# Design review: a minibinder against a Maricaulis YceI-like protein

An arginine wedged between a proline and two methionines stood out in the loop-rich site of this target, the lipid/polyisoprenoid-binding YceI-like domain-containing protein from Maricaulis. All structures were predicted, and all binding outcomes were computed from them rather than measured.

Target sequence: MIVRIPLVAAALTAALSATGEAQDIQAPRMMPPPAGEYTLDPAHGSVIVRVDHMGFSGYPIRFTRFDIQLDFNPQAPETMSVTASIDPASLETHYPGEDVDFDAVLTGPQWLDVESFPAIGFVSHSVELTGPDSADVTGTLSMMGFERTITLQVTYNGGYAGMAVYDPQARIGFSATAEFNRSDFGLAYGIPAEGSSFGVADRVTVSIEAELIGPPLEAPPAE

Starting 87-residue minibinder: VEVWKNPGGDYEQLAIRVESGGVLLVFLEREDGRFVVTNAMALFFDDESDFEEALRLFREHREELLREYPELANVTAEFIRRFYLAQ

This is the structural model for those sequences.
């Protein structure tokens, strides 16, 4: 007595294997952001400056109009360059008092003097990796007719190549910090005497959060 | 059903728009002449019937897509369903 396996069952198994439905399900991943030119998404960016007041608190000042241009090169990060500009007239304190227009004071002749100095600029000249997602970016800060070298501490927060329909361009994110002395730019008014905290500190801290938009996805040709 | 291309890479996206206005996105990486599904996302779906509509639309247009993208040979509506539901 010969036991036979049905030929139909064997053929069906082979046909199903031949259709390519055997691929494994892998953990989801996003497409990597391509190299290229990236620019600030103004809807997802902030520049906040803090100076110590009287030794009691850090006073926050926001700039609401700025731009960033990045030559993004993830395969050779040390070759990247960034330029940025801030409109100093976009300064906002949200000062609650009615006694003074504090934004106008800080943009006026005793402080930023934006009529005479309408632009703050940064141009990078080196990128030095400090970790897998971090770098020191050294460049020239131009402000109030002075040019000074500063270093930004930058963290790369990730990105992707975009999502069709919803967000059809590449997007990358960064956080950055910097410090400098405002007296290096001629802003010495109100700096406390040595050994005192009564006044407005010389030291300025900057916090930047930015999403940059890069190369678009290619939509299909129209019919 | 649309195929969107990623500049500078072997990556494509299927965008399958349903009548409600939602989209099923299927992310593809080209590997050895085939597409590998790397992600699947449902955006702005009202309910599960939108997902089933998206798969039906993919089935209806798959033969046409295969003529331009033979790399889709191993990507079926059933695989997309399994991938999506495994998340």
């Amino acid at each position: 007595m010969i036991v036979r396996i049905p030929l139909v069952a064997a053929a069906l198994t082979a046909a199903l294997s031949a259709t390519g439905e055997a691929q494994d399900i892998q953990a989801p991943r996003m497409m990597p952001p391509p190299a290229g030119e990236y620019t600030l998404d103004p809807a997802h960016g902030s520049v906040i400056v803090r100076v110590d007041h009287m030794g009691f608190s850090g006073y926050p000042i926001r700039f609401t109009r700025f731009d960033i241009q990045l030559d993004f090169n993830p395969q050779a990060p040390e070759t990247m360059s960034v330029t940025a500009s801030i409109d100093p007239a976009s300064l906002e304190t949200h000062y609650p008092g009615e006694d003074v227009d504090f934004d106008a004071v800080l943009t006026g002749p005793q402080w930023l003097d934006v009529e005479s100095f309408p632009a703050i600029g940064f141009v990078s000249h080196s990128v030095e990796l400090t970790g897998p997602d971090s770098a020191d970016v050294t460049g020239t800060l131009s402000m109030m007719g002075f040019e000074r070298t500063i270093t930004l501490q930058v963290t790369y927060n990730g990105g992707y190549a975009g999502m069709a329909v919803y967000d059809p361009q590449a997007r990358i994110g960064f956080s950055a910090t910097a410090e400098f002395n405002r007296s290096d730019f001629g802003l010495a008014y109100g700096i406390p005497a040595e050994g005192s905290s009564f006044g407005v500190a010389d030291r300025v801290t900057v916090s930047i959060e930015a999403e940059l938009i890069g190369p678009p996805l290619e939509a299909p040709p129209a019919e | 059903v649309e195929v969107w291309k990623n500049p500078g890479g072997d990556y494509e996206q299927l965008a399958i728009r349903v009548e409600s206005g939602g989209v099923l996105l299927v992310f593809l990486e080209r590997e050895d002449g085939r597409f590998v599904v790397t992600n699947a996302m449902a955006l702005f779906f009202d309910d599960e019937s939108d997902f089933e509509e998206a798969l039906r639309l993919f089935r209806e247009h798959r033969e046409e897509l295969l003529r331009e993208y033979p790399e889709l040979a191993n990507v079926t509506a059933e695989f997309i369903r399994r991938f999506y539901l495994a998340q």

Each candidate was made from the baseline, the best design up to that point. Residues belong to the binder unless marked as the target's.

## 1. L25F/E29D

In strand 3, Leu25 rested on target Met163, and Glu29 formed a salt bridge with target Arg29. Set against the starting design, L25F/E29D was a weaker predicted binder. Phe25 also reached target Ala164 and Tyr166, while Asp29 kept the bridge. Crowding by the ring or the acid's shorter reach may have outweighed the added contacts.

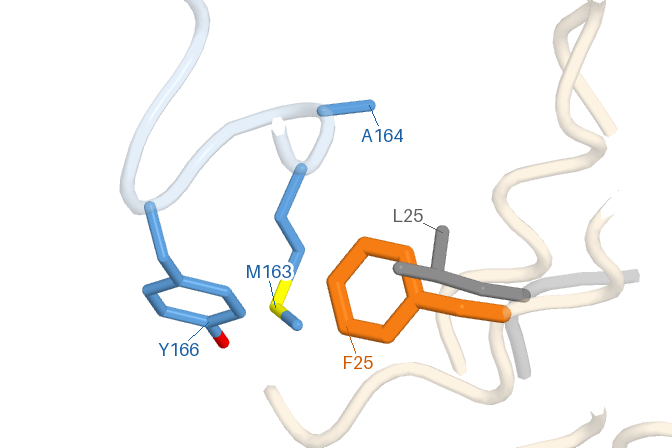
L25F beside target Met163, Ala164 and Tyr166, with the old side chain gray, the new one orange and target residues blue. These views use one predicted model apiece and draw its polar contacts as dashes; a bond that most other predictions lack is treated as absent in the text.

## 2. K5Y

Lys5, in strand 1, shared a backbone hydrogen bond with target Glu218. The prediction for K5Y was strongly affinity-reducing. No reliable pose emerged. Tyrosine could make the same backbone bond, so the loss of positive charge or flexibility may have been responsible.

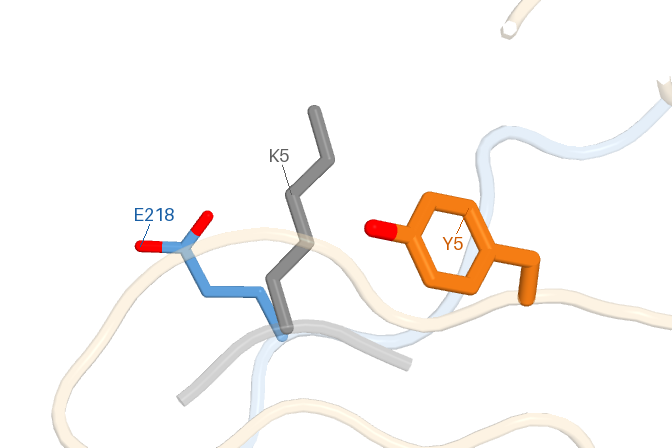
K5Y overlaid on the earlier pose, beside target Glu218.

## 3. K5R/Q13V/N39D/F79D

Lys5 paired with target Glu218, and Gln13 in strand 2 hydrogen-bonded to the target backbone at Gly162 and Ala164. Asn39 touched target Pro28, and Phe79 covered target Gln23 through Ile25. K5R/Q13V/N39D/F79D greatly impaired predicted binding, leaving no dependable pose. Valine cannot supply glutamine's side-chain hydrogen bonds, one plausible cause among four mutations.

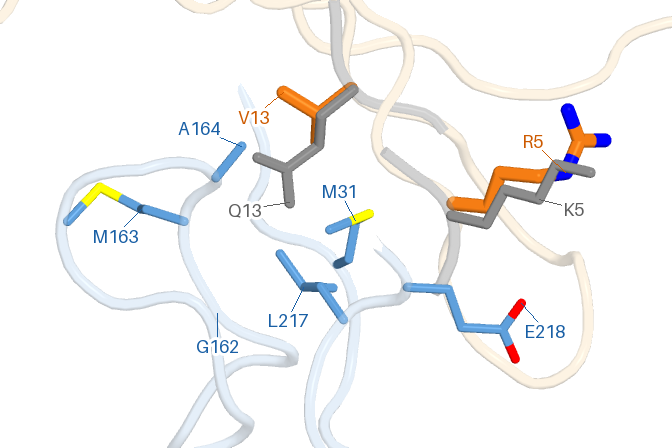
Q13V and K5R overlaid on the earlier pose, near target Gly162, Ala164 and Glu218.

## 4. L25V/T38A

Leu25 contacted target Met163, while Thr38 in strand 4 lay against target Arg29 and bonded to its backbone. L25V/T38A was a stronger predicted binder than the baseline and replaced it. Those contacts survived, Ala38 added target Met31, and Phe27 gained target Met163. Smaller side chains may have let the sheet settle against both methionines, though neither mutation was tested alone.

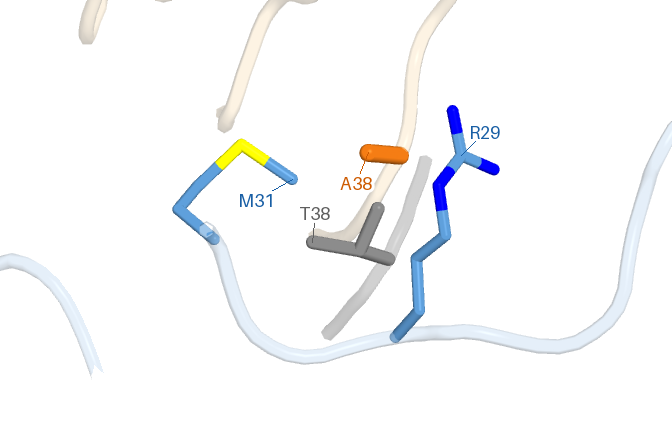
T38A beside target Arg29 and Met31.

## 5. R17Q/A38I

Arg17 in strand 2 leaned on target Val165, and Ala38 on target Arg29 and Met31. R17Q/A38I was computed to be sharply affinity-reducing. The pose shifted: Gln17 only grazed target Val165, Ile38 lost target Met31, and two backbone bonds to target Gln23 disappeared. The pair apparently disturbed the sheet's seating in this background.

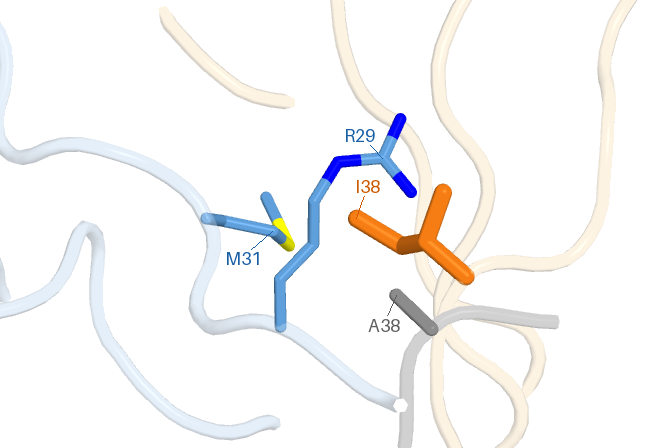
A38I beside target Arg29 and Met31.

## 6. Y11H/F27Y/F35N/Y84V

Tyr11 and Phe27 both met target Met31, Phe35's backbone bonded to target Gln23, and Tyr84 brushed target Arg4. Y11H/F27Y/F35N/Y84V severely impaired modelled binding. His11 kept its contacts, but Tyr27 traded packing against target Met163 for a hydrogen bond to target Gly162, and Asn35 lost the backbone bond. Added polarity may have suited the methionines poorly.

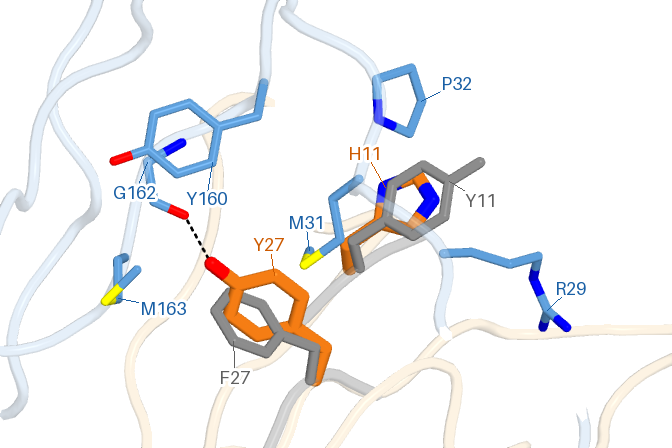
F27Y and Y11H near target Met31, Pro32, Gly162 and Met163.

## 7. A38V

Ala38 sat against target Arg29 and Met31. The A38V variant, set against the baseline, was a weaker predicted binder. Valine kept the same partners, while elsewhere Gln13 lost target Leu217 and Met41 gained target Met30. These contacts did not clearly explain the decline.

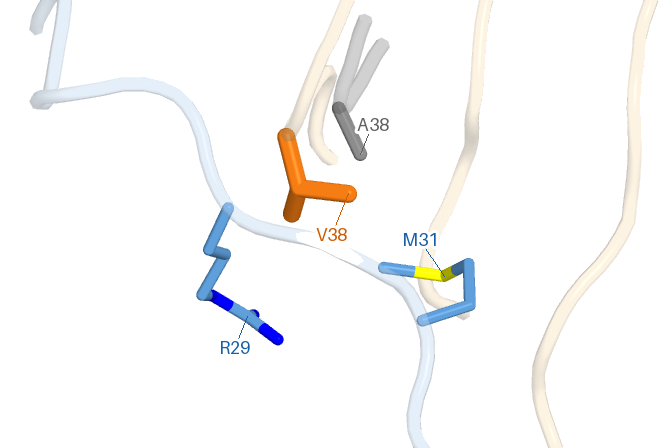
A38V beside target Arg29 and Met31.

## 8. N6Q/E12A

Asn6, in the loop after strand 1, touched target Leu217; Glu12 in strand 2 had no steady partner. The prediction for N6Q/E12A was affinity-reducing. Gln6 gained a hydrogen bond to the backbone of target Pro32, but Phe35 and Val37 lost theirs to target Gln23, possibly an unfavorable exchange.

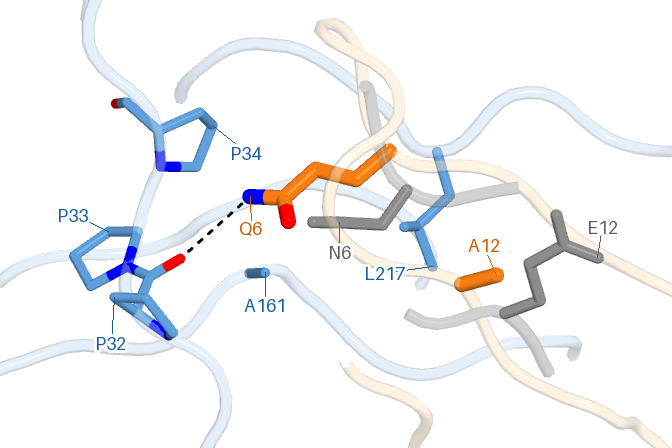
N6Q and E12A with target Pro32, Ala161 and Leu217.

## 9. N74R/F79G

The backbone of loop residue Asn74 bonded to target Gln23, and Phe79 in helix 2 lay across target Gln23 through Ile25. N74R/F79G greatly weakened predicted binding. Neither new residue held a steady contact, and the pose moved. Glycine may have destabilized the helix, or arginine may have rearranged the loop.

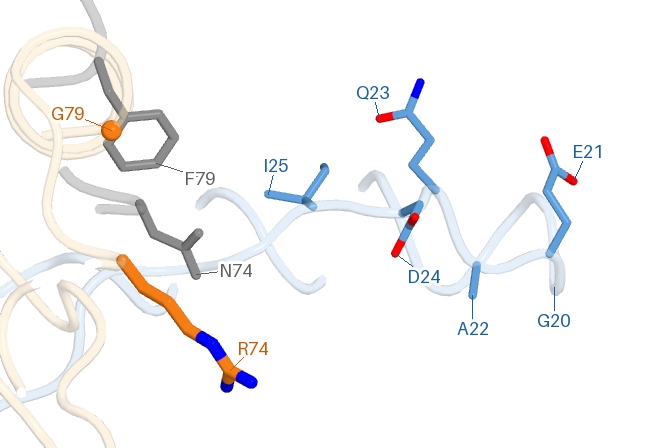
N74R and F79G near target Gln23, Asp24 and Ile25.

## 10. Q13M/V23L/F35H/L43M

Gln13 bonded to target Gly162 and Ala164, Val23 and Leu43 touched target Tyr166, and Phe35's backbone held target Gln23. Compared with the baseline, Q13M/V23L/F35H/L43M was a far weaker predicted binder and could not be placed reliably. As in candidate 3, losing Gln13's amide was a plausible but unisolated cause.

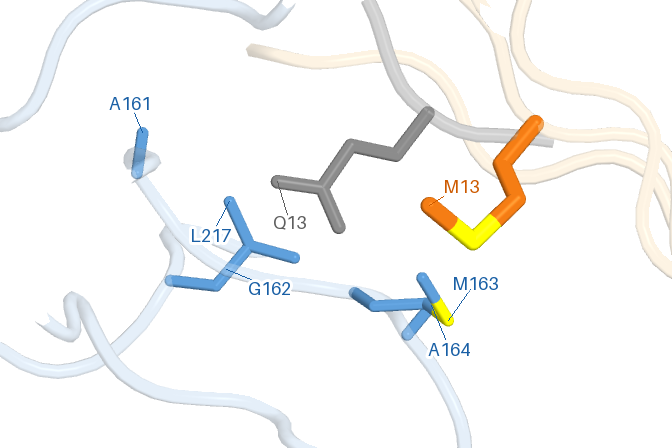
Q13M beside target Gly162, Met163 and Ala164.

## 11. W4L/Y84R

Trp4 in strand 1 nestled among target Ala164, Val165, Pro168, Leu217, Ala219 and Pro220, whereas Tyr84 hardly reached target Arg4. W4L/Y84R was modelled as strongly affinity-reducing, with no trustworthy pose. Leucine probably could not span two target loops as the broad indole ring had, although Y84R may have contributed.

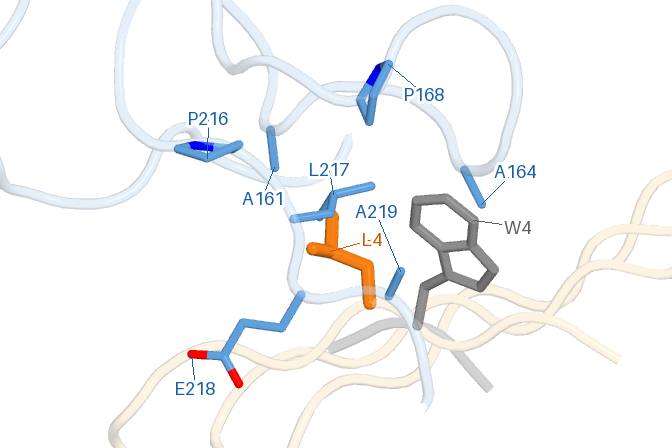
W4L overlaid on the earlier pose, near target Ala164, Pro168, Leu217 and Ala219.

## 12. K5R/N6Q/R17Q/A38I

Lys5 paired with target Glu218, Asn6 touched target Leu217, Arg17 met target Val165, and Ala38 contacted target Arg29 and Met31. K5R/N6Q/R17Q/A38I improved predicted binding and became the baseline.

Arg5 and Ile38 preserved their predecessors' contacts. The longer Gln6 reached target Met31 and Pro34 and bonded to the backbone of target Pro32, while Gln17 hydrogen-bonded to target Tyr166. All four mutations had appeared in losing candidates. Adding K5R/N6Q reversed the result of candidate 5, perhaps by steadying a pose that accommodated Gln17 and Ile38.

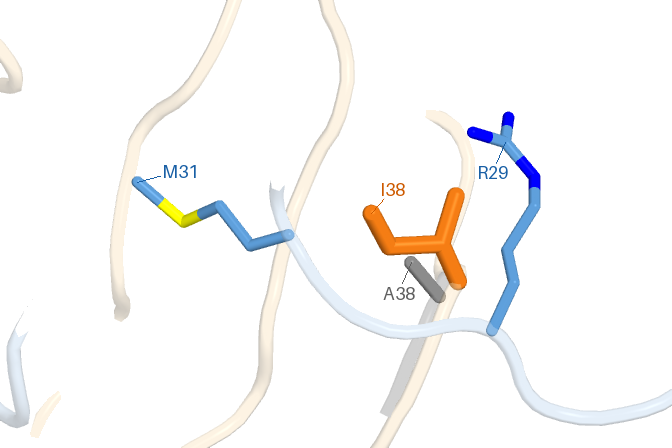
A38I with target Arg29 and Met31.

## 13. F79I

Phe79 covered target Gln23, Asp24 and Ile25. The F79I variant was predicted to bind about as well as the baseline and was not kept. Ile79 made no steady contact, while Ala86 gained target Pro28, suggesting that the ring's packing was dispensable here.

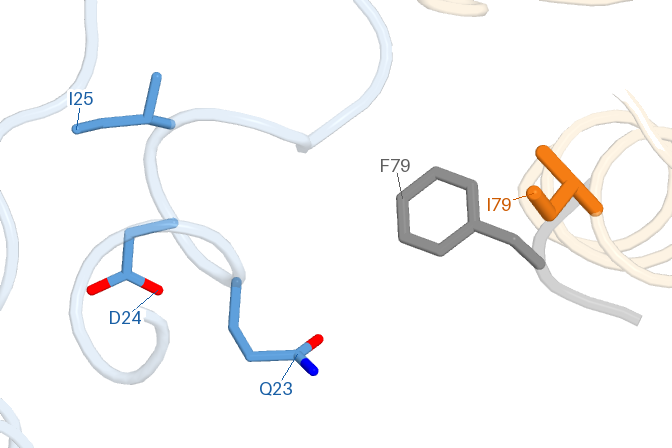
F79I beside target Gln23, Asp24 and Ile25.

## 14. E12A

Glu12 now only skimmed target Met31. E12A was computed to be affinity-enhancing and joined the baseline. Ala12 was equally peripheral, and Met41 lost target Met163, so the contacts did not explain the gain. The same mutation had accompanied a loss in candidate 8, in a different background.

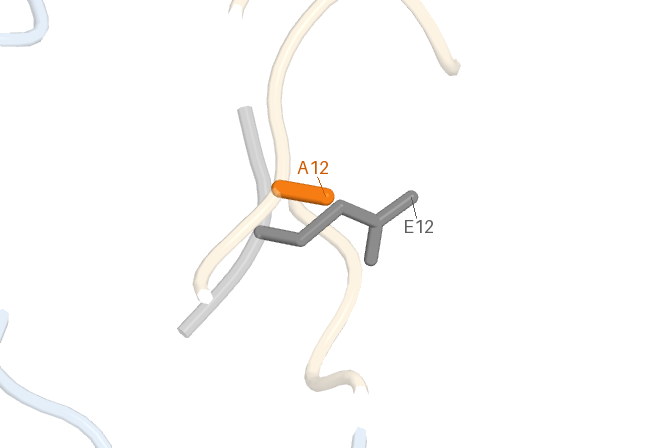
E12A, with no target residue near enough to draw.

## 15. E2P/F44Y/F83V/A86R

Glu2 touched target Pro220, and Phe44 touched target Tyr166. On helix 2, Phe83 and Ala86 shared target Ile25. E2P/F44Y/F83V/A86R badly impaired predicted binding. Pro2 and Tyr44 kept their partners, but Val83 and Arg86 contacted only target Pro28, and Gln17 lost its bond to target Tyr166. That loss or the altered helix packing may have been costly.

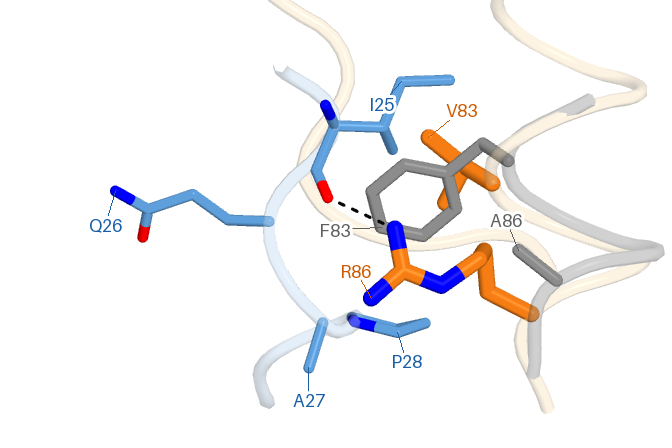
A86R and F83V near target Ile25 and Pro28, with the old binder overlaid on the new pose.

## 16. I38V/N39D

Ile38 and Asn39 both hydrogen-bonded to the backbone of target Arg29. Against the baseline, I38V/N39D was a much weaker predicted binder. Both bonds vanished, Val38 missed target Met31, and Phe83 and Gln87 lost target Pro28. Loosening strand 4 probably loosened the helix contacts too, though the two mutations' effects could not be separated.

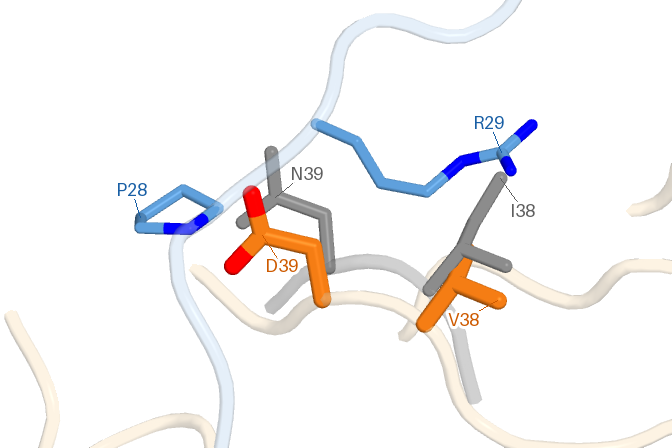
I38V and N39D beside target Pro28 and Arg29, with the old binder overlaid on the new pose.

## 17. V25F

Val25 rested on target Met163. The prediction for V25F was affinity-reducing. The ring again extended to target Ala164 and Tyr166, but Gln17 lost its hydrogen bond and Phe27 lost target Met163. Together with candidates 1 and 4, this suggested that bulk here interfered with neighboring contacts.

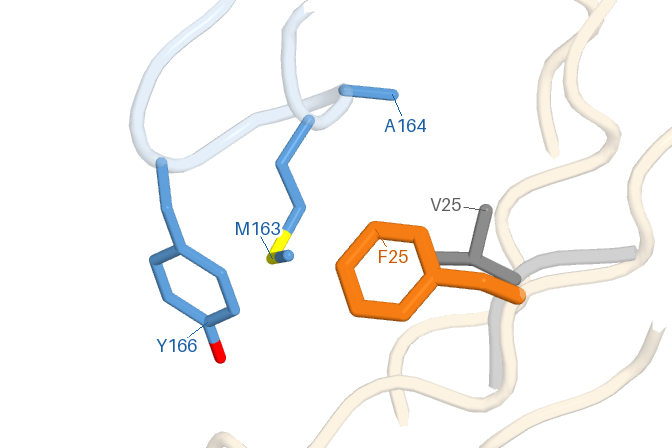
V25F beside target Met163, Ala164 and Tyr166.

## 18. F45Y/F83L

Loop residue Phe45 had no steady partner, while Phe83 lay on target Ile25 and Pro28. F45Y/F83L impaired modelled binding. Tyr45 remained unengaged, the pose shifted, and Leu83 met target Leu12 instead. Phe83's ring may have helped hold helix 2 in place.

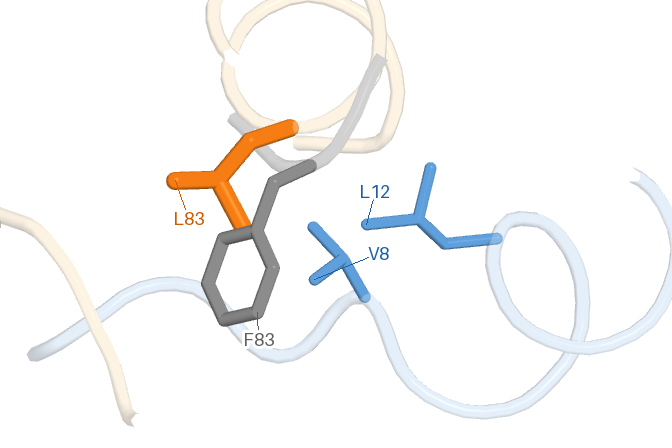
F83L near target Val8 and Leu12, with the old binder overlaid on the new pose.

## The final design and the target's preferences

Candidate 14 was the best overall, carrying K5R/N6Q/E12A/R17Q/L25V/T38I relative to the start. Its predicted binding was far better than the starting design's, and its interface was modelled with confidence.

Final sequence: VEVWRQPGGDYAQLAIQVESGGVLVVFLEREDGRFVVINAMALFFDDESDFEEALRLFREHREELLREYPELANVTAEFIRRFYLAQ

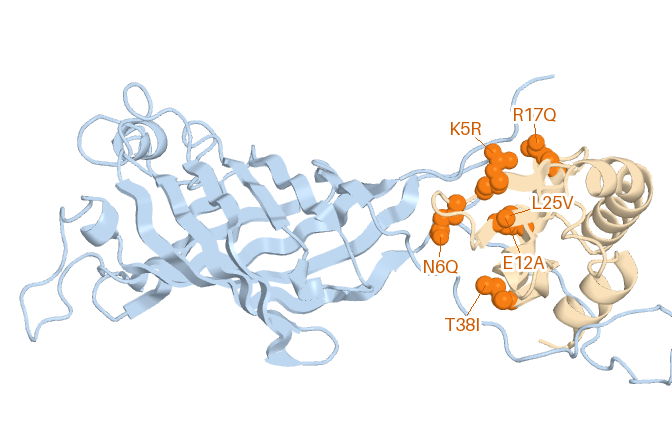
The final complex, with the target pale blue, the binder pale orange and side chains that differ from the start as orange spheres.

The predictions favored a sheet that combined nonpolar packing with hydrogen bonds to the target's loops. A large aromatic at position 4 bridged two loops, while a small hydrophobic residue at 25 and phenylalanine at 27 together covered target Met163 and Met31. Amides at 6, 13 and 39 bonded to the target backbone, and another at 17 reached target Tyr166. Target Arg29 was held by an acid at 29 and a backbone bond from 38, where alanine or isoleucine served depending on the background. The better designs also kept a basic residue at 5 and phenylalanine at 83, and alanine at 12 helped in the final background.

The predictions disfavored tyrosine at 5, phenylalanine at 25 and valine at 38. Every candidate that replaced Trp4, Gln13, Phe27, Asn39 or Phe83 also lost ground, though always with other mutations present. Position 79 tolerated isoleucine, whereas aspartate and glycine appeared only in heavily losing combinations. Extra contacts alone did not ensure better predicted binding, and mutations that lost in one combination sometimes won in another.